Reading an antibody interface on a sulfur carrier protein

The antibody Fv studied here covers a helical patch and neighbouring loops on the bacterial molybdopterin synthase sulfur carrier subunit, a surface that mixes nonpolar side chains with acidic ones. Every structure and every gain or loss in binding described below is a computed prediction, untested by experiment.

Target sequence: MPRDLSRLCGKPRASRIQSSHRAEVFQNGDMKITVQLFASLRDAVGARELEIEAPESATPFQIAERLALQFPKLAPHLPSISFAVDGEFVPADVSLQQVKELALLPPVSGG

Starting antibody: VH: QVQLQQSRAELARPGASVKMSCKASGYTSTYLEIQWVKQRPGQALEWIGYIEINTGDKKNNQKFKDKATLTADKSSSTAYMQLSSLTSDDSAVYYCARFIYPREYWGQGTTLTVSS VL: DIVLTQSPAILSVTPGDSVSLSCRASQSVSLFLHWYQQRSHESPRLLITYAISLASGIPSRFSGNGSGTDFTLNINSVETEDFGMYFCQQRVNTPYTFGGGTKLEIK

Numbering runs sequentially along each chain, without an antibody numbering scheme. Initially, the light chain lies over target E65, A68, L69, A75, P76 and L78, the heavy chain reaches target T59, Q62, D93 and S95, and both touch target F61 and P79. Each candidate is compared with its parent, the best design so far.

What happens with light-chain F32W and T94H?

Result: The candidate scores far below the parent. Light-chain F32 originally rests against target L5, E65, A68 and L69, and light-chain T94 against target D4. The mutant cannot be placed reliably. Tryptophan may be too bulky here, but the histidine could also be responsible.

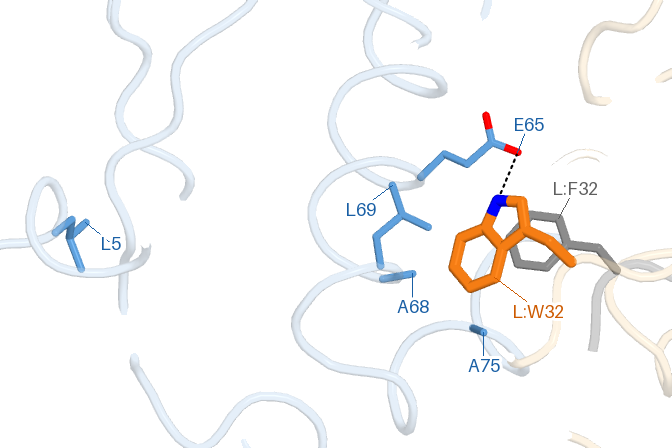
Light-chain F32W near target L5, E65, A68 and L69, with the old side chain gray, the new one orange and target residues blue. Each close-up shows one of several predicted models, with close polar atoms joined by dashes; a bond that most other predictions lack is treated as absent in the text.

How do heavy-chain T30H and I100K fare?

Result: The pair is predicted to be neutral and is not kept. Heavy-chain H30 loses threonine's hydrogen bonds to target S95. Heavy-chain K100 trades isoleucine's contact with target D93 for packing against F61 and a salt bridge to E65. The antibody shifts, bringing light-chain Y50 onto target A75. Gains and losses may cancel.

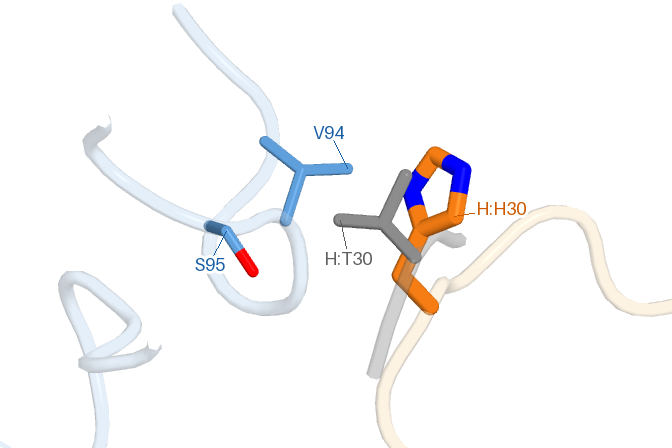
Heavy-chain T30H beside target V94 and S95.

What follows from light-chain F32Y and Y50W?

Result: The modelled interface deteriorates sharply. In the parent, light-chain Y50 lies against target F61, E65 and L78 and hydrogen-bonds to E65, which light-chain F32 also touches. No dependable pose emerges for the candidate. Enlarging both aromatic side chains may crowd this helical surface.

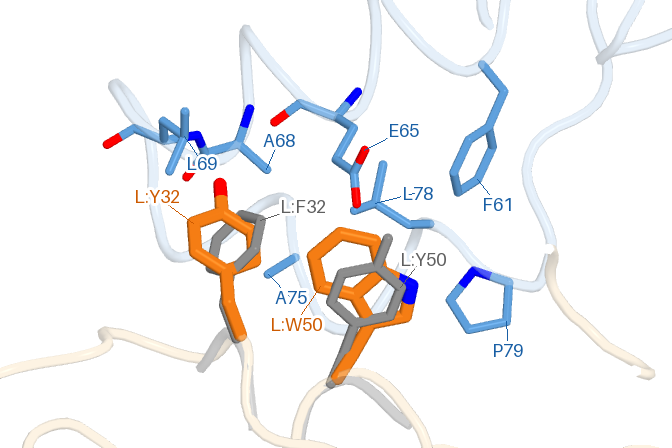
Light-chain Y50W and F32Y overlaid on the parent's pose, near target F61, E65, L69 and L78.

What is the effect of heavy-chain F99L with light-chain Y50I?

Result: These mutations are expected to hurt greatly, and the binding pose becomes uncertain. Heavy-chain F99 hydrogen-bonds to target M1 backbone to backbone, which leucine could in principle also do. The likelier cost is light-chain I50, which lacks both tyrosine's ring and its hydroxyl for target E65.

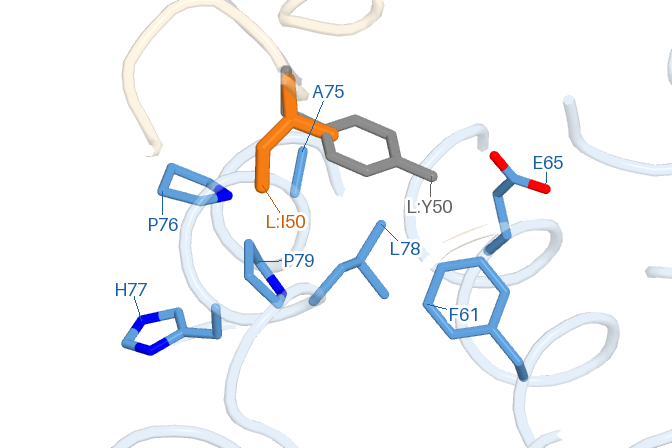
Light-chain Y50I overlaid on the parent's pose, near target F61, E65 and L78.

How do heavy-chain Y50H and R98N compare with the parent?

Result: They score about level with it, so the parent stays. Heavy-chain Y50, distinct from the light-chain tyrosine, only grazes target D4, while heavy-chain R98 forms a salt bridge with target D93. Neither replacement holds a steady contact, and the pose moves. The salt bridge appears dispensable in this setting.

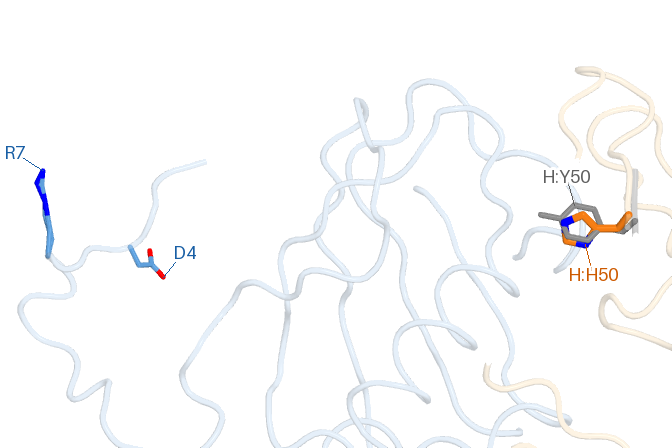
Heavy-chain Y50H near target D4 and R7.

What do light-chain Y50P and S53V do?

Result: The pair is predicted to be strongly deleterious. The parent's light-chain S53 touches target P79, beside the patch under light-chain Y50, but the candidate has no trustworthy placement. Proline removes the aromatic ring and the hydrogen-bond donor for target E65, and may also distort the binding loop.

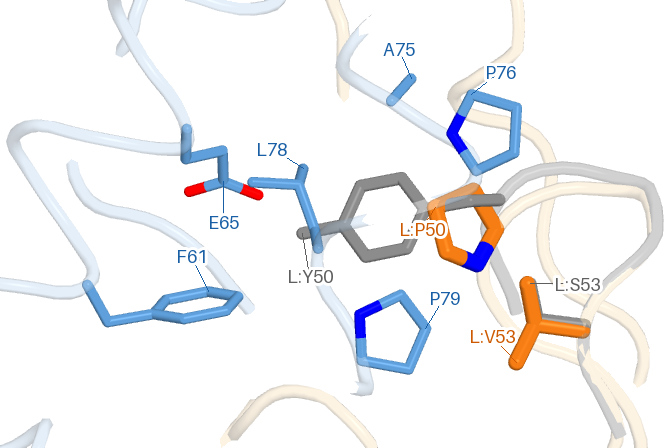
Light-chain Y50P and S53V overlaid on the parent's pose, near target F61, E65, P76 and P79.

What comes of heavy-chain I100L with light-chain V92I?

Result: The modelled interface improves greatly, and this candidate becomes the parent. Heavy-chain L100 retains the contact with target D93 and adds F61. Light-chain V92 only brushes target L5 and L69, whereas the longer isoleucine settles against L69. Elsewhere, light-chain Y50 gains target A75, and light-chain S53 hydrogen-bonds to the backbone of target P76. A closer nonpolar fit plausibly explains the gain, though neither mutation is tested alone.

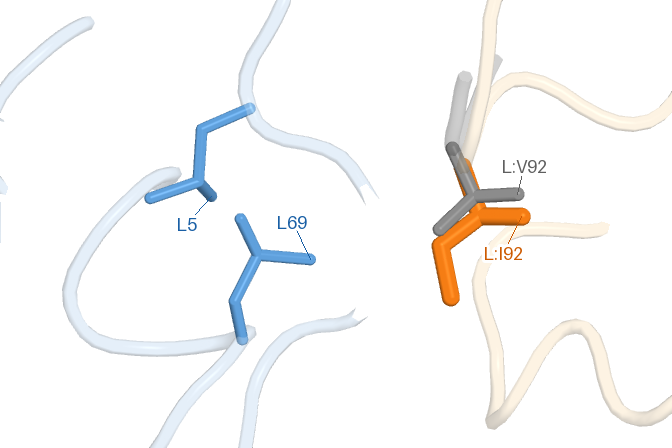
Light-chain V92I beside target L5 and L69.

How does the design respond to light-chain I52V and S53V?

Result: The mutations are expected to help, and both are carried forward. Light-chain V52 touches target P76 as isoleucine did. Light-chain V53 exchanges serine's hydrogen bond to that proline's backbone for packing against it, and the pose adjusts. Small nonpolar groups seem to suit the proline ring. This also suggests that light-chain Y50P drove the earlier loss involving S53V.

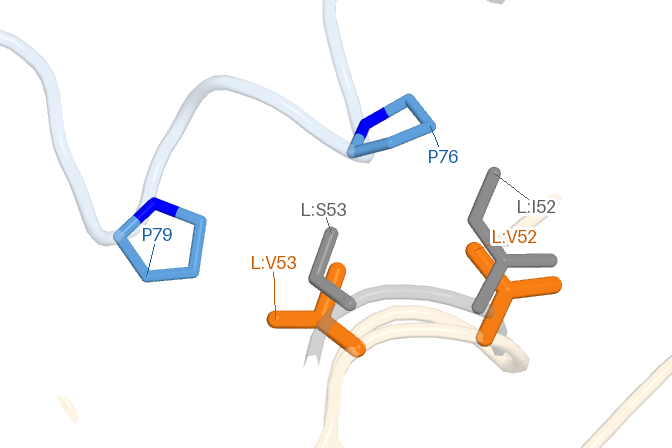
Light-chain I52V and S53V near target P76 and P79.

What happens with heavy-chain Y101H and light-chain Y50E?

Result: This candidate scores far below the parent. There, heavy-chain Y101 touches target F61, and light-chain Y50 spans target F61, A75, L78 and P79 while bonding to E65. The new contacts cannot be assigned with confidence, but glutamate would put a negative charge on a nonpolar patch beside another acid, probably a poor match.

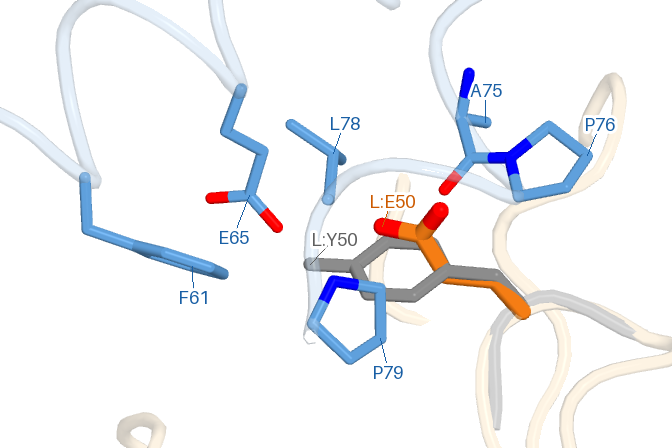
Light-chain Y50E overlaid on the parent's pose, near target F61, E65, L78 and P79.

How does heavy-chain D57P fare alongside light-chain Y50W?

Result: The combination is expected to hurt severely and yields no reliable pose. Heavy-chain D57 only skims target S57, although proline could alter its loop. Light-chain Y50W again accompanies a large loss, now with a different partner, suggesting that aromatic character alone cannot replace tyrosine's fit and its bond to target E65.

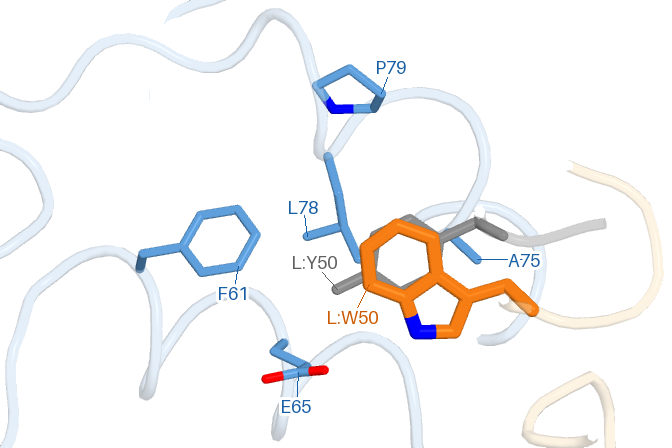
Light-chain Y50W among target F61, E65, A75, L78 and P79.

What is predicted for heavy-chain L100Y with light-chain I92P?

Result: The modelled interface deteriorates. Heavy-chain L100, which in this parent sits against target P79, gives way to a tyrosine that does likewise. Light-chain P92 keeps target L69 and adds E65, while the shifted pose brings heavy-chain Y101 to target A92. These contacts do not explain the loss; loop strain or excess bulk might.

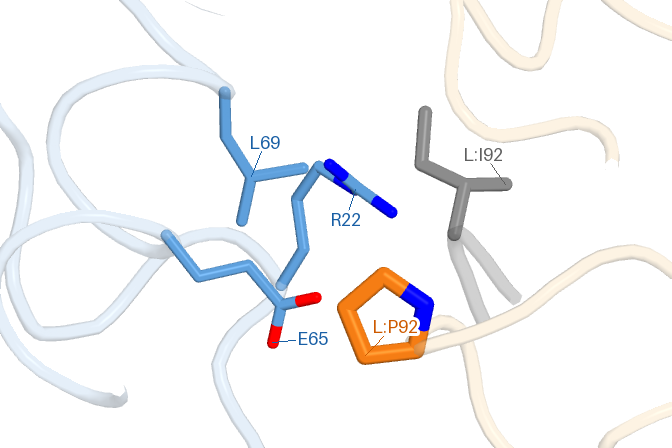
Light-chain I92P near target R22, E65 and L69.

What do heavy-chain Y101K and light-chain T94N bring?

Result: They are predicted to be beneficial, giving a new parent. Heavy-chain K101 lies against target F61 as tyrosine did, presumably through its hydrocarbon stem. Light-chain position 94 has no persistent target contact in either parent or candidate. The contacts leave the gain unexplained.

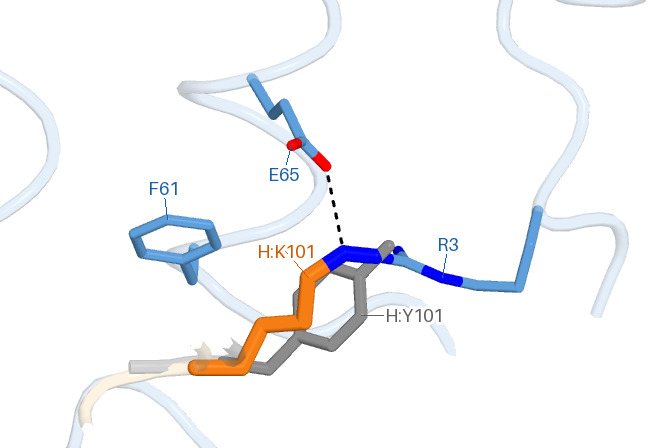
Heavy-chain Y101K near target R3, F61 and E65.

What is the effect of heavy-chain T30D and P102S?

Result: The candidate scores below the parent. Heavy-chain D30 preserves the hydrogen bond to the backbone of target S95, but heavy-chain S102 touches target P79 where proline touched D93. As the pose shifts, heavy-chain S29 loses its packing against target D93, heavy-chain Y27 and L100 gain contacts with that aspartate, and heavy-chain K101 reaches target P79. Proline's rigidity may have supported a better arrangement.

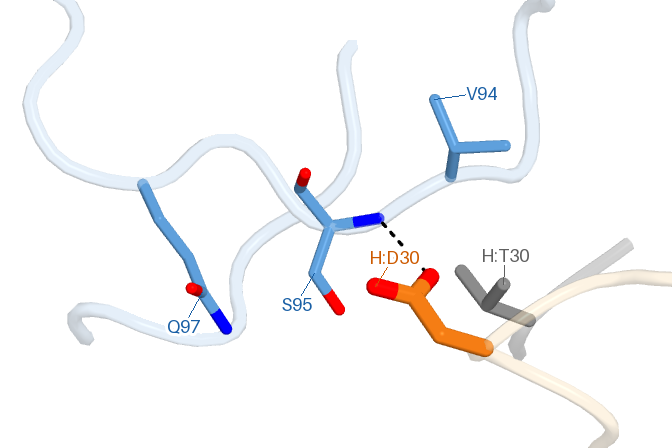
Heavy-chain T30D beside target V94, S95 and Q97.

How do heavy-chain Y31M and light-chain I92M fare?

Result: The two are predicted to be deleterious. Heavy-chain M31 still touches target T59 but loses tyrosine's packing and hydrogen bond with Q62. Light-chain M92 scarcely reaches target L69. Flexible methionine seems to fit less well than the ring or the branched side chain, though the cost cannot be divided between the sites.

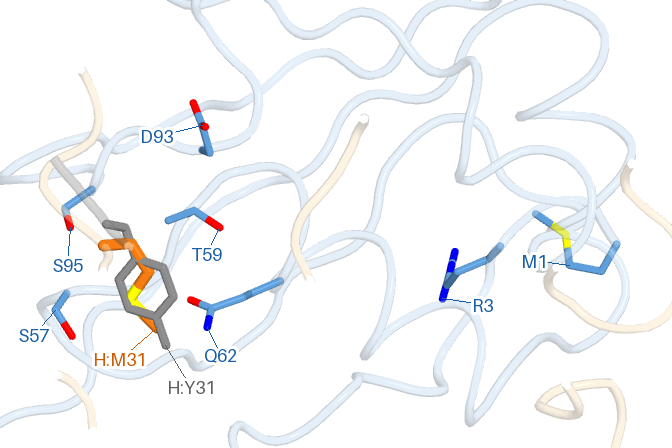
Heavy-chain Y31M near target T59, Q62 and D93.

What follows from heavy-chain T30D with light-chain L31Y?

Result: The pair is predicted to be neutral, and the parent is retained. Heavy-chain D30 again keeps the bond to the backbone of target S95. In a shifted pose, light-chain Y31 adds target P72 to leucine's contacts with A75 and P76, without net benefit. This points toward heavy-chain P102S as the earlier liability, unless the tyrosine here masks a cost of the aspartate.

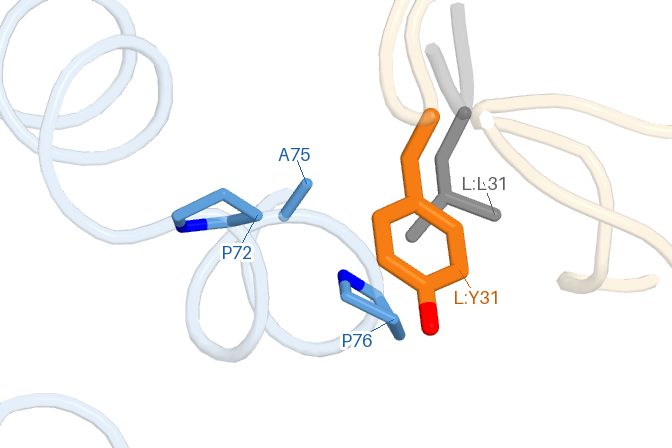
Light-chain L31Y beside target P72, A75 and P76.

The best design overall carries heavy-chain I100L and Y101K with light-chain I52V, S53V, V92I and T94N. It scores far above the starting antibody, and its interface is predicted with confidence.

Final antibody: VH: QVQLQQSRAELARPGASVKMSCKASGYTSTYLEIQWVKQRPGQALEWIGYIEINTGDKKNNQKFKDKATLTADKSSSTAYMQLSSLTSDDSAVYYCARFLKPREYWGQGTTLTVSS VL: DIVLTQSPAILSVTPGDSVSLSCRASQSVSLFLHWYQQRSHESPRLLITYAVVLASGIPSRFSGNGSGTDFTLNINSVETEDFGMYFCQQRINNPYTFGGGTKLEIK

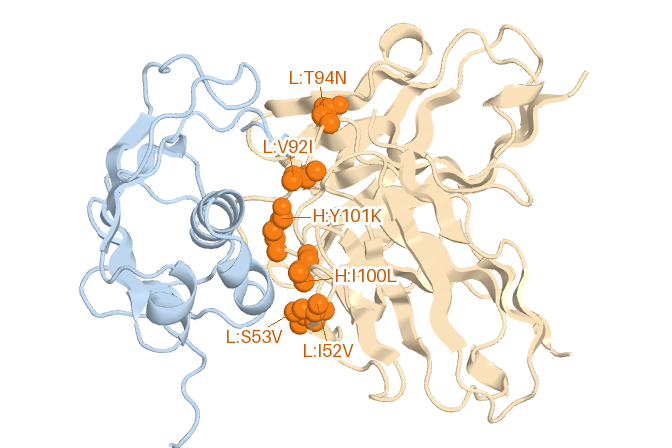
The whole final complex, with the target pale blue, the antibody pale orange and the side chains that differ from the start as orange spheres.

Above all, the predictions favor tyrosine at light-chain position 50, covering target F61, A75, L78 and P79 and hydrogen-bonding to E65. Every candidate replacing it scores far lower, although each carries a second mutation. Around it they favor nonpolar light-chain residues: F32 against target E65, A68 and L69, branched I92 against target L69, and small valines at 52 and 53 against target P76. Light-chain position 31 appears to accept leucine or tyrosine.

On the heavy chain, the favored set is Y31 for target T59 and Q62, L100 for target P79, K101 for target F61, and S29 and P102 for target D93. Heavy-chain positions 30 and 98 make polar contacts but seem more tolerant of change.

With the caution that all mutations come in pairs, the predictions argue against enlarging light-chain F32, placing proline or methionine at light-chain 92, putting tyrosine at heavy-chain 100, or giving up heavy-chain Y31 or P102. Extra contacts alone do not ensure a better modelled interface. Most of the retained mutations are modest changes that refine the nonpolar fit around light-chain Y50.